# Side-chain replacements in a minibinder against Sca3

Target, cell surface antigen Sca3 from the spotted fever group (possibly a single domain): MHTSNINYRQFTLYNNLNKSGNDEYGIVRIGAITKYLTIVNNGGPYTIGQDNTHRLKNFIVDGAGDVVVDNTVFTKLLSMNSTEQVTFNQALDLGAGGNILFRADGELIVNGVTGSVTTSANNQGTLTIQSGNVNGTIGANGSSLKLINIGAKTPLRS

Starting binder, 66 residues: MSLEELVDRNPPRAFRASADPGEPTATRDRIRRDPDGRIFFTRTLVLLSPDPDAPPTPLGFIEVEI

The site combines the target strands around Phe11 and Ile30 with loops carrying Tyr8, Arg9, Tyr14, Leu17 and Ile33. The binder's fourth strand pairs with the target backbone between Ile27 and Ile33, while its first and third strands add side-chain packing.

All structures and outcomes here reflect how a prediction model sees the interface, and none is a laboratory measurement. Replacements are always in the binder. Each mutant is compared with the parent, the best design so far, and succeeds it only by outperforming it.

## 1. p.Glu4Arg and p.Asp29Tyr

Neither Glu4, in the binder's helix, nor Asp29, in its second strand, has a steady target contact. The mutant outperforms the starting design in silico and becomes the parent. The new residues also stay clear of the target, but the pose shifts, bringing binder Phe15 onto target Phe11 and taking binder Leu47 off it. Any benefit appears indirect.

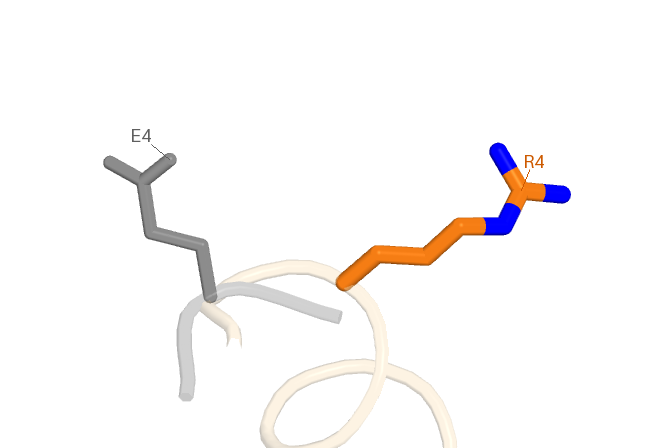
p.Glu4Arg, with the old binder laid onto the new pose and no target residue near enough to draw; close-ups show old side chains in gray, new ones in orange and target residues in blue. In every panel, a dashed line is a polar contact in that particular model; the description keeps to bonds found in a majority of the models.

## 2. p.Arg16Gln and p.Glu63Met

First-strand Arg16 pairs with the backbone of target Thr12 and packs against Tyr14, while fourth-strand Glu63 forms a salt bridge with target Arg29. The modelled interaction gets weaker. In a shifted pose, Gln16 trades its contacts for target Asn15, and neutral Met63 keeps backbone pairing and packing but loses the bridge. Either loss could be responsible.

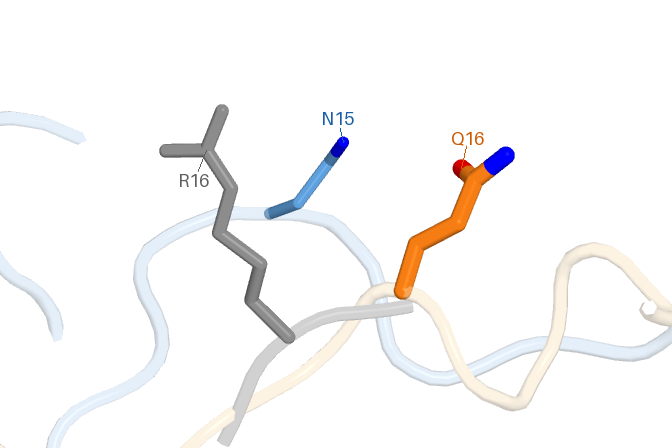
p.Arg16Gln beside target Asn15, with the old binder laid onto the new pose.

## 3. p.Ser18Leu and p.Leu59Asn

Binder Ser18 pairs with the backbone of target Gln10; Leu59 rests on target Arg9 and pairs with Ile33. This mutant underperforms in silico. Asn59 adds hydrogen bonds to target Arg9 and Thr34, but Leu18 only grazes the target. The lost first-strand pairing may outweigh the new polar contacts.

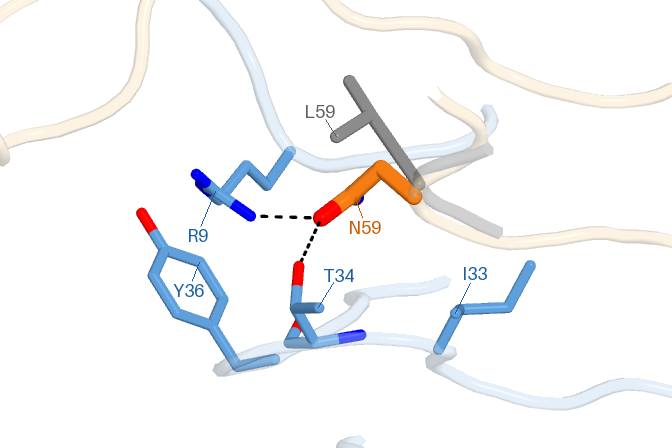
p.Leu59Asn with target Arg9, Ile33, Thr34 and Tyr36.

## 4. p.Arg13Glu and p.Gly60Phe

Loop residue Arg13 brushes target Tyr14, and fourth-strand Gly60 barely reaches target Phe11 and Gly31 to Ile33. The modelled interaction gets stronger, and both replacements are carried forward. Glu13 has no steady contact, whereas Phe60 packs against target Arg9, Phe11 and Leu37. The ring plausibly fills a largely hydrophobic space that glycine leaves empty, although its contribution is not isolated.

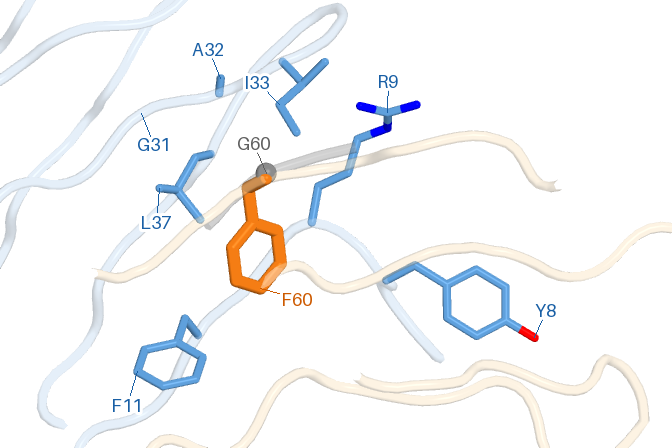
p.Gly60Phe among target Arg9, Phe11, Ile33 and Leu37.

## 5. p.Asp20Ala and p.Phe60Gly

Loop residue Asp20 has no steady partner, while Phe60 lies against target Arg9, Phe11 and Leu37. The mutant underperforms in silico by a wide margin. Ala20 likewise contacts nothing, Gly60 retains only glancing contacts, and the pose shifts. Removing the ring is the likelier cause.

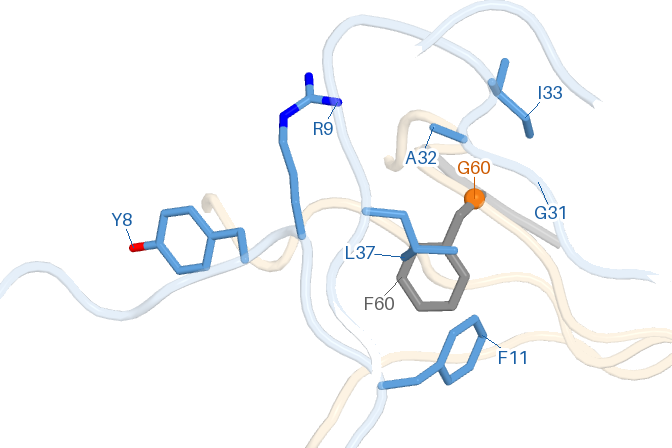
p.Phe60Gly among target Arg9, Phe11, Ile33 and Leu37.

## 6. p.Glu23Leu and p.Ile62Leu

Binder Glu23 skims target Tyr8 from a loop, and fourth-strand Ile62 packs against target Phe11, Leu17 and Ile30. A weaker modelled interaction results. Leu23 now packs on target Tyr8 and Leu62 keeps the same partners, but binder Thr25 and Leu47 leave Tyr8. Isoleucine's β-branched shape may suit the strand better, though the contacts do not settle this.

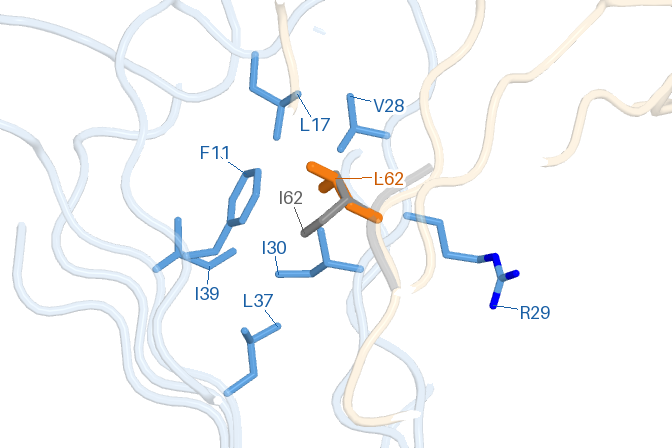
p.Ile62Leu with target Phe11, Leu17 and Ile30.

## 7. p.Phe15Ile and p.Phe60Gly

In this parent, first-strand Phe15 lacks a steady contact, and Phe60 covers target Arg9, Phe11 and Leu37. The modelled interaction gets much weaker. Ile15 just reaches target Leu17, the packing at position 60 disappears, and the pose moves. The same reversion accompanies a large decline in mutant 5, which strongly suggests that Phe60 matters.

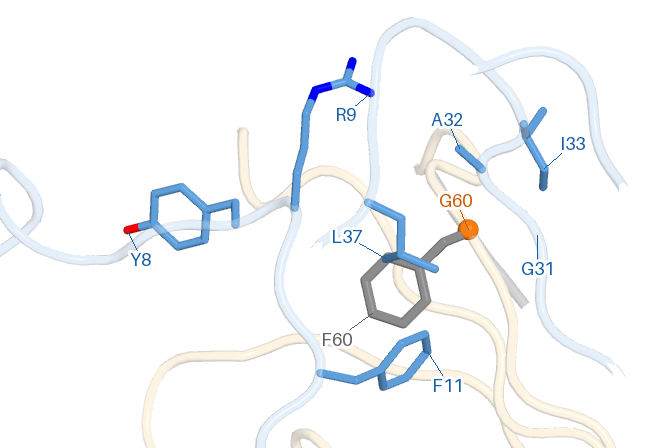
p.Phe60Gly with target Tyr8, Arg9, Phe11 and Leu37.

## 8. p.Pro12Arg and p.Arg43Met

Neither loop residue Pro12 nor third-strand Arg43 contacts the target steadily. In silico, the mutant outperforms the parent and takes its place. Arg12 brushes target Tyr14, and Met43 packs against target Phe11. Binder Leu6 and Ala14 also engage target Asn15, and binder Phe15 reaches target Leu13. Methionine probably suits the aromatic surface better than a charged residue, but removing proline may also let the loop settle.

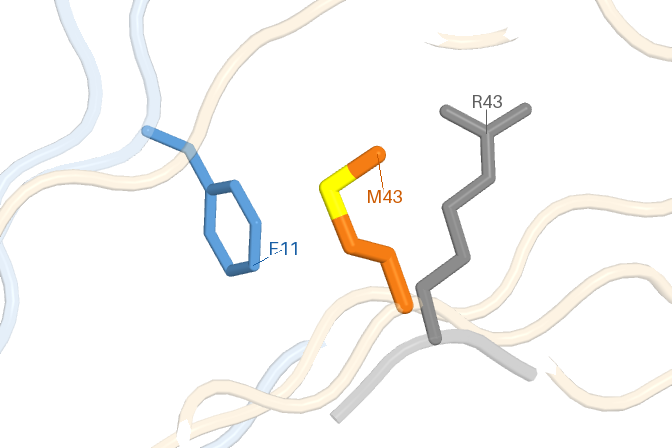
p.Arg43Met beside target Phe11.

## 9. p.Leu6Phe and p.Ser18Gly

Helix residue Leu6 rests on target Asn15, and Ser18 hydrogen-bonds to the backbones of target Tyr8 and Gln10. The mutant underperforms in silico. Phe6 has no steady contact, and Gly18 keeps only the Gln10 pairing. Since Leu18 also accompanies a decline, a small polar side chain may fit best here, though neither case isolates it.

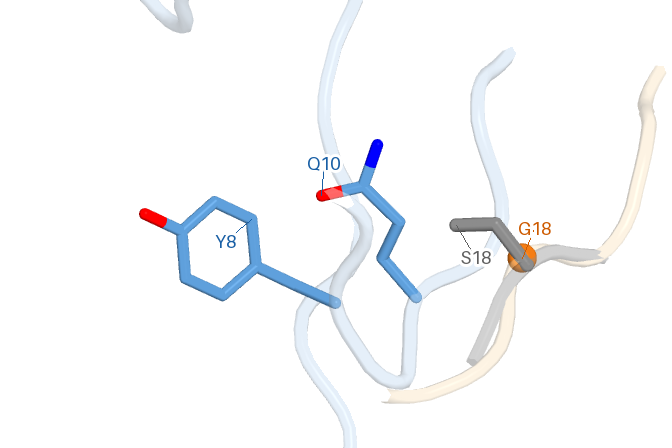
p.Ser18Gly with target Tyr8 and Gln10.

## 10. p.Leu3Ala and p.Glu63Ile

Helix residue Leu3 packs against target Leu17, and Glu63 makes its salt bridge with target Arg29. The modelled interaction weakens. Ala3 exchanges packing for a backbone bond to target Asn18, while Ile63 stays paired with Arg29 but cannot complement its charge. As in mutant 2, the missing bridge is a plausible contributor.

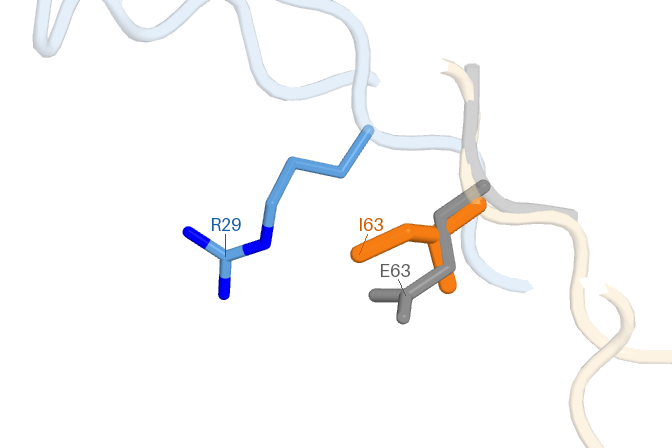
p.Glu63Ile beside target Arg29.

## 11. p.Glu13Asn and p.Phe60Tyr

Binder Glu13 lightly touches target Tyr14 and Asn15; Phe60 contacts target Arg9, Gln10, Phe11 and Leu37. The result underperforms the parent in silico. Asn13 remains peripheral, and Tyr60 keeps most of the packing while hydrogen-bonding to the target Gln10 backbone. However, binder Leu6 and Phe15 lose contacts, so accommodating the hydroxyl may disturb packing elsewhere.

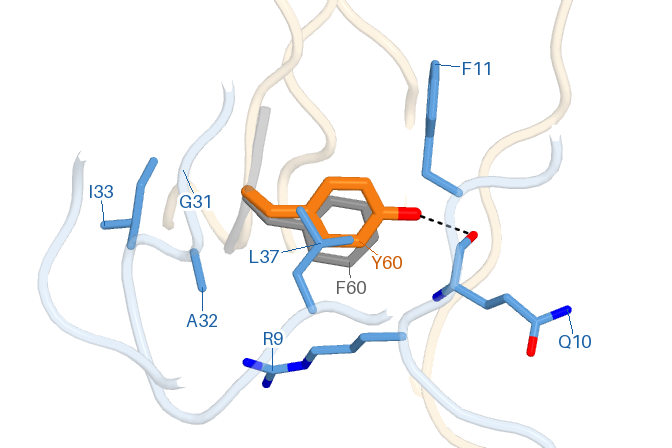
p.Phe60Tyr with target Arg9, Gln10, Phe11 and Leu37.

## 12. p.Ala19Ile and p.Phe61Thr

Loop residue Ala19 bonds to the backbone of target Tyr8, and fourth-strand Phe61 lies across target Arg29, Ile30, Gly31 and Ile33. The modelled interaction becomes far weaker. The pose shifts, Ile19 trades its bond for packing on target Phe11, and Thr61 keeps only backbone pairing with Gly31. Threonine is probably too small to cover the surface that glycine leaves exposed.

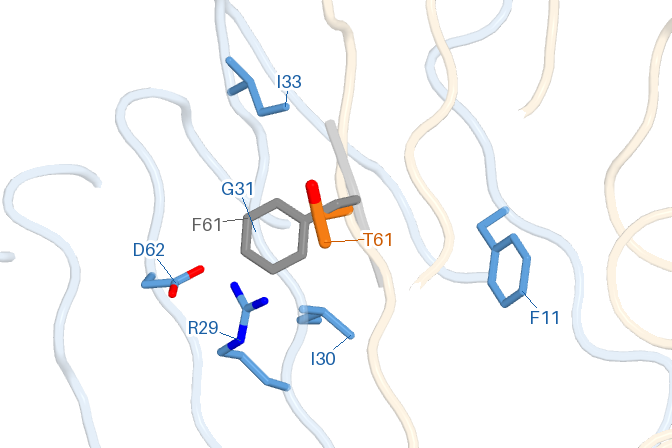
p.Phe61Thr with target Arg29, Ile30, Gly31 and Ile33.

## 13. p.Met43Arg and p.Phe60Pro

Binder Met43 and Phe60 both pack against target Phe11. This mutant underperforms heavily in silico. Arg43 barely reaches Phe11, and Pro60 contacts only target Arg9 and Leu37. Uncovering Phe11 is the likely cost, and proline also fits poorly in a strand.

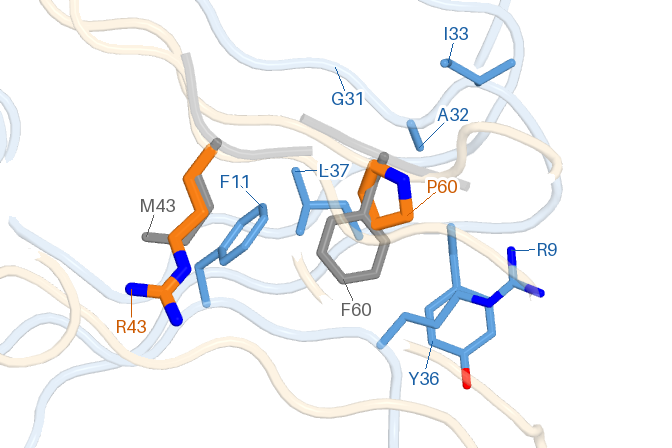
p.Phe60Pro and p.Met43Arg with target Arg9, Phe11 and Leu37.

## 14. p.Asp20Asn and p.Phe61Tyr

Binder Asp20 now forms a salt bridge with target Arg9 and a hydrogen bond with Tyr36, while Phe61 covers the surface around target Gly31. The modelled interaction is about unchanged, and the parent stays. Asn20 loses the bridge but bonds to target Tyr36 and the Tyr8 backbone. Tyr61 preserves the packing and adds a hydrogen bond to target Asp62. Either ring seems acceptable, though opposing effects could be cancelling.

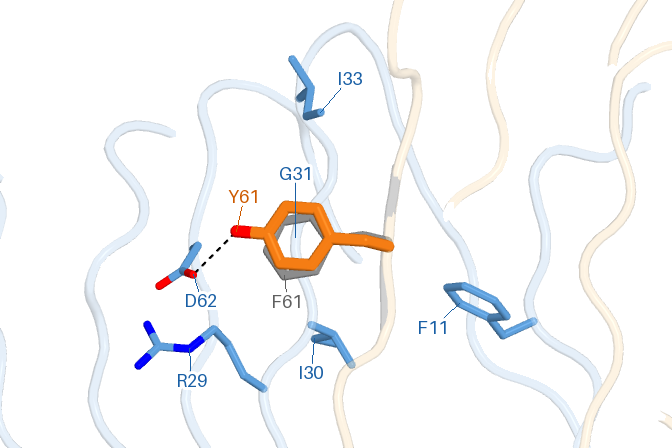
p.Phe61Tyr with target Arg29, Gly31, Ile33 and Asp62.

## 15. p.Ala17Ser and p.Leu59Phe

First-strand Ala17 packs against target Phe11; Leu59 rests on target Arg9 and pairs with Ile33. In silico, the mutant greatly underperforms. Ser17 only skims target Gln10 and Phe11, Phe59 gains no partners, and binder Ala14 and Ala19 lose backbone bonds to the target. A hydroxyl beside Phe11 or extra bulk at position 59 may unsettle the fit.

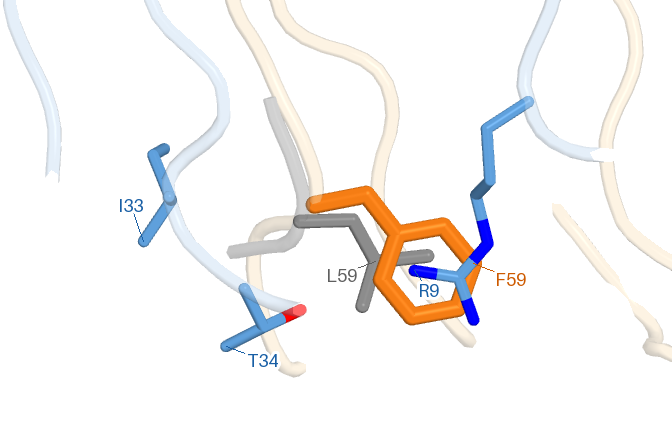
p.Leu59Phe with target Arg9, Ile33 and Thr34.

## 16. p.Ala19Arg and p.Leu59His

Binder Ala19 bonds to the target Tyr8 backbone, and Leu59 contacts target Arg9 and Ile33. The modelled interaction gets markedly weaker. Both new residues keep these contacts, and His59 adds hydrogen bonds to target Thr34, although binder Phe60 leaves target Gln10. The contacts do not explain so large a decline.

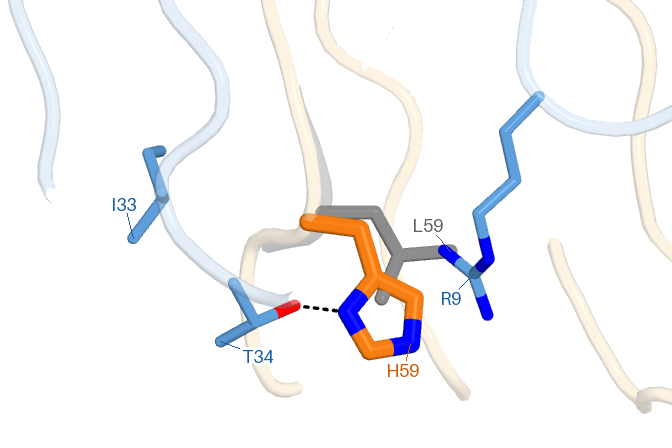
p.Leu59His with target Arg9, Ile33 and Thr34.

## 17. p.Leu6Thr and p.Arg38Met

Binder Leu6 packs against target Asn15. Third-strand Arg38 rests on target Ile27, near the like charges of target Lys19 and Lys57. The mutant underperforms sharply in silico. Thr6 barely reaches Asn15, Met38 has no steady contact, and binder Phe40 and Val64 leave target Ile27 and Leu17, respectively. Lost packing apparently outweighs any relief from repulsion.

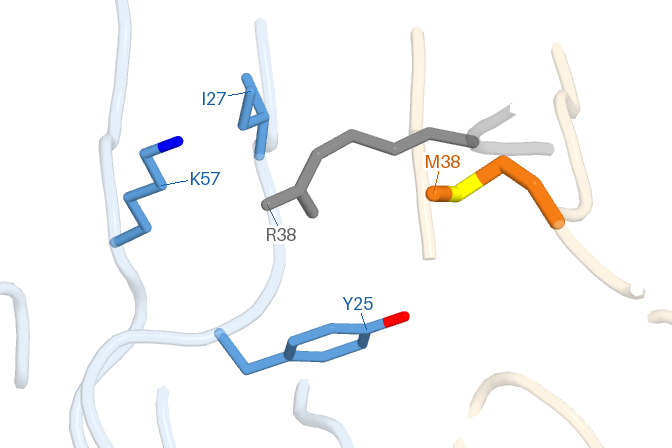
p.Arg38Met with target Tyr25, Ile27 and Lys57.

## 18. p.Ala14Val and p.Glu65Gln

Loop residue Ala14 pairs with the backbone of target Tyr14 and Asn15; Glu65 bonds to the target Ile27 backbone and forms a salt bridge with Lys19. The mutant performs on a par with the parent in silico and is not kept. Only the bridge is lost, suggesting that this charge pair contributes little.

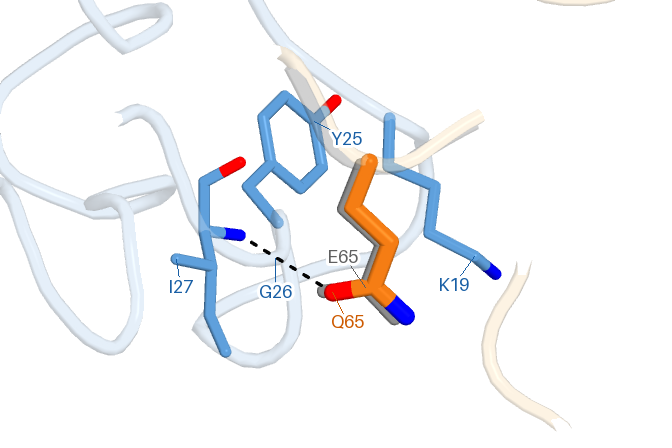
p.Glu65Gln with target Lys19, Gly26 and Ile27.

## 19. p.Met43Phe and p.Thr44Ile

Binder Met43 packs against target Phe11, while its neighbour Thr44 has no steady contact. The modelled interaction holds about level, so the parent remains. Phe43 also covers target Phe11, Ile44 stays out of contact, and gains and losses elsewhere appear to balance. Position 43 seems to accept either hydrophobic side chain.

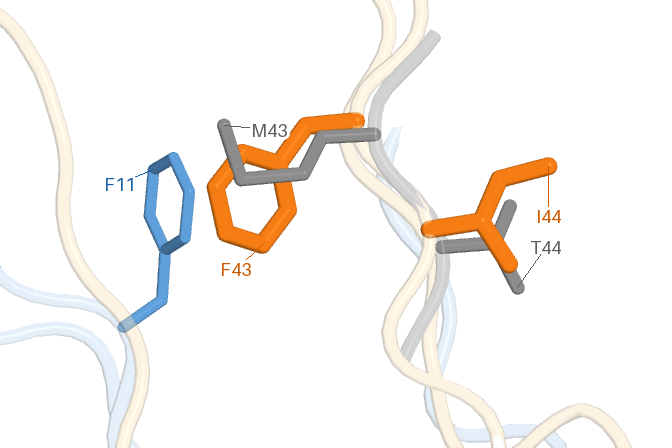
p.Met43Phe and p.Thr44Ile with target Phe11.

## Best design

Mutant 8 is the best overall, carrying p.Glu4Arg, p.Pro12Arg, p.Arg13Glu, p.Asp29Tyr, p.Arg43Met and p.Gly60Phe. It far outperforms the starting design in silico, and its interface is predicted with confidence.

Final sequence: MSLRELVDRNPREAFRASADPGEPTATRYRIRRDPDGRIFFTMTLVLLSPDPDAPPTPLFFIEVEI

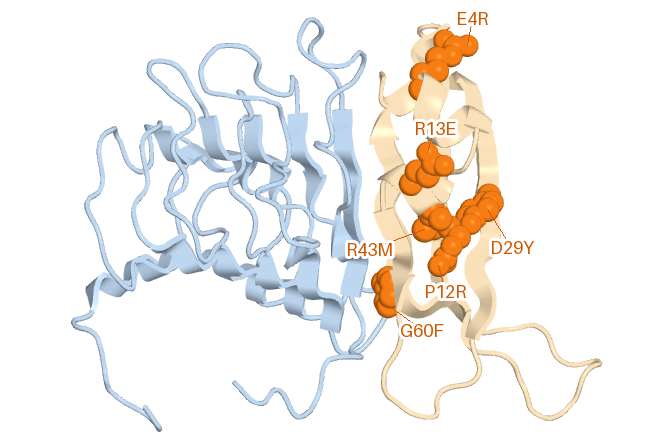
The final complex, with the target in pale blue, the binder in pale orange and side chains that differ from the start as orange spheres.

## What the predictions favor

The predictions favor a binder that pairs its first and fourth strands with the target backbone and surrounds target Phe11 with nonpolar side chains. Support is strongest for phenylalanine at binder position 60, joined by isoleucine at 62, methionine or phenylalanine at 43 and alanine at 17. Position 61 appears to need an aromatic ring over target Gly31.

Because replacements come in pairs, other preferences are more tentative. They include binder Glu63 opposite target Arg29, Leu59 against target Arg9, small Ser18 and Ala19 along the target backbone, and Leu6 and Arg38 for packing on target Asn15 and Ile27. The charges at binder positions 20 and 65 look dispensable.

The modelled results argue against glycine or proline at binder position 60, a small residue at 61, and bulky replacements at 19 or 59. They also disfavor giving up existing packing or strand pairing for additional hydrogen bonds.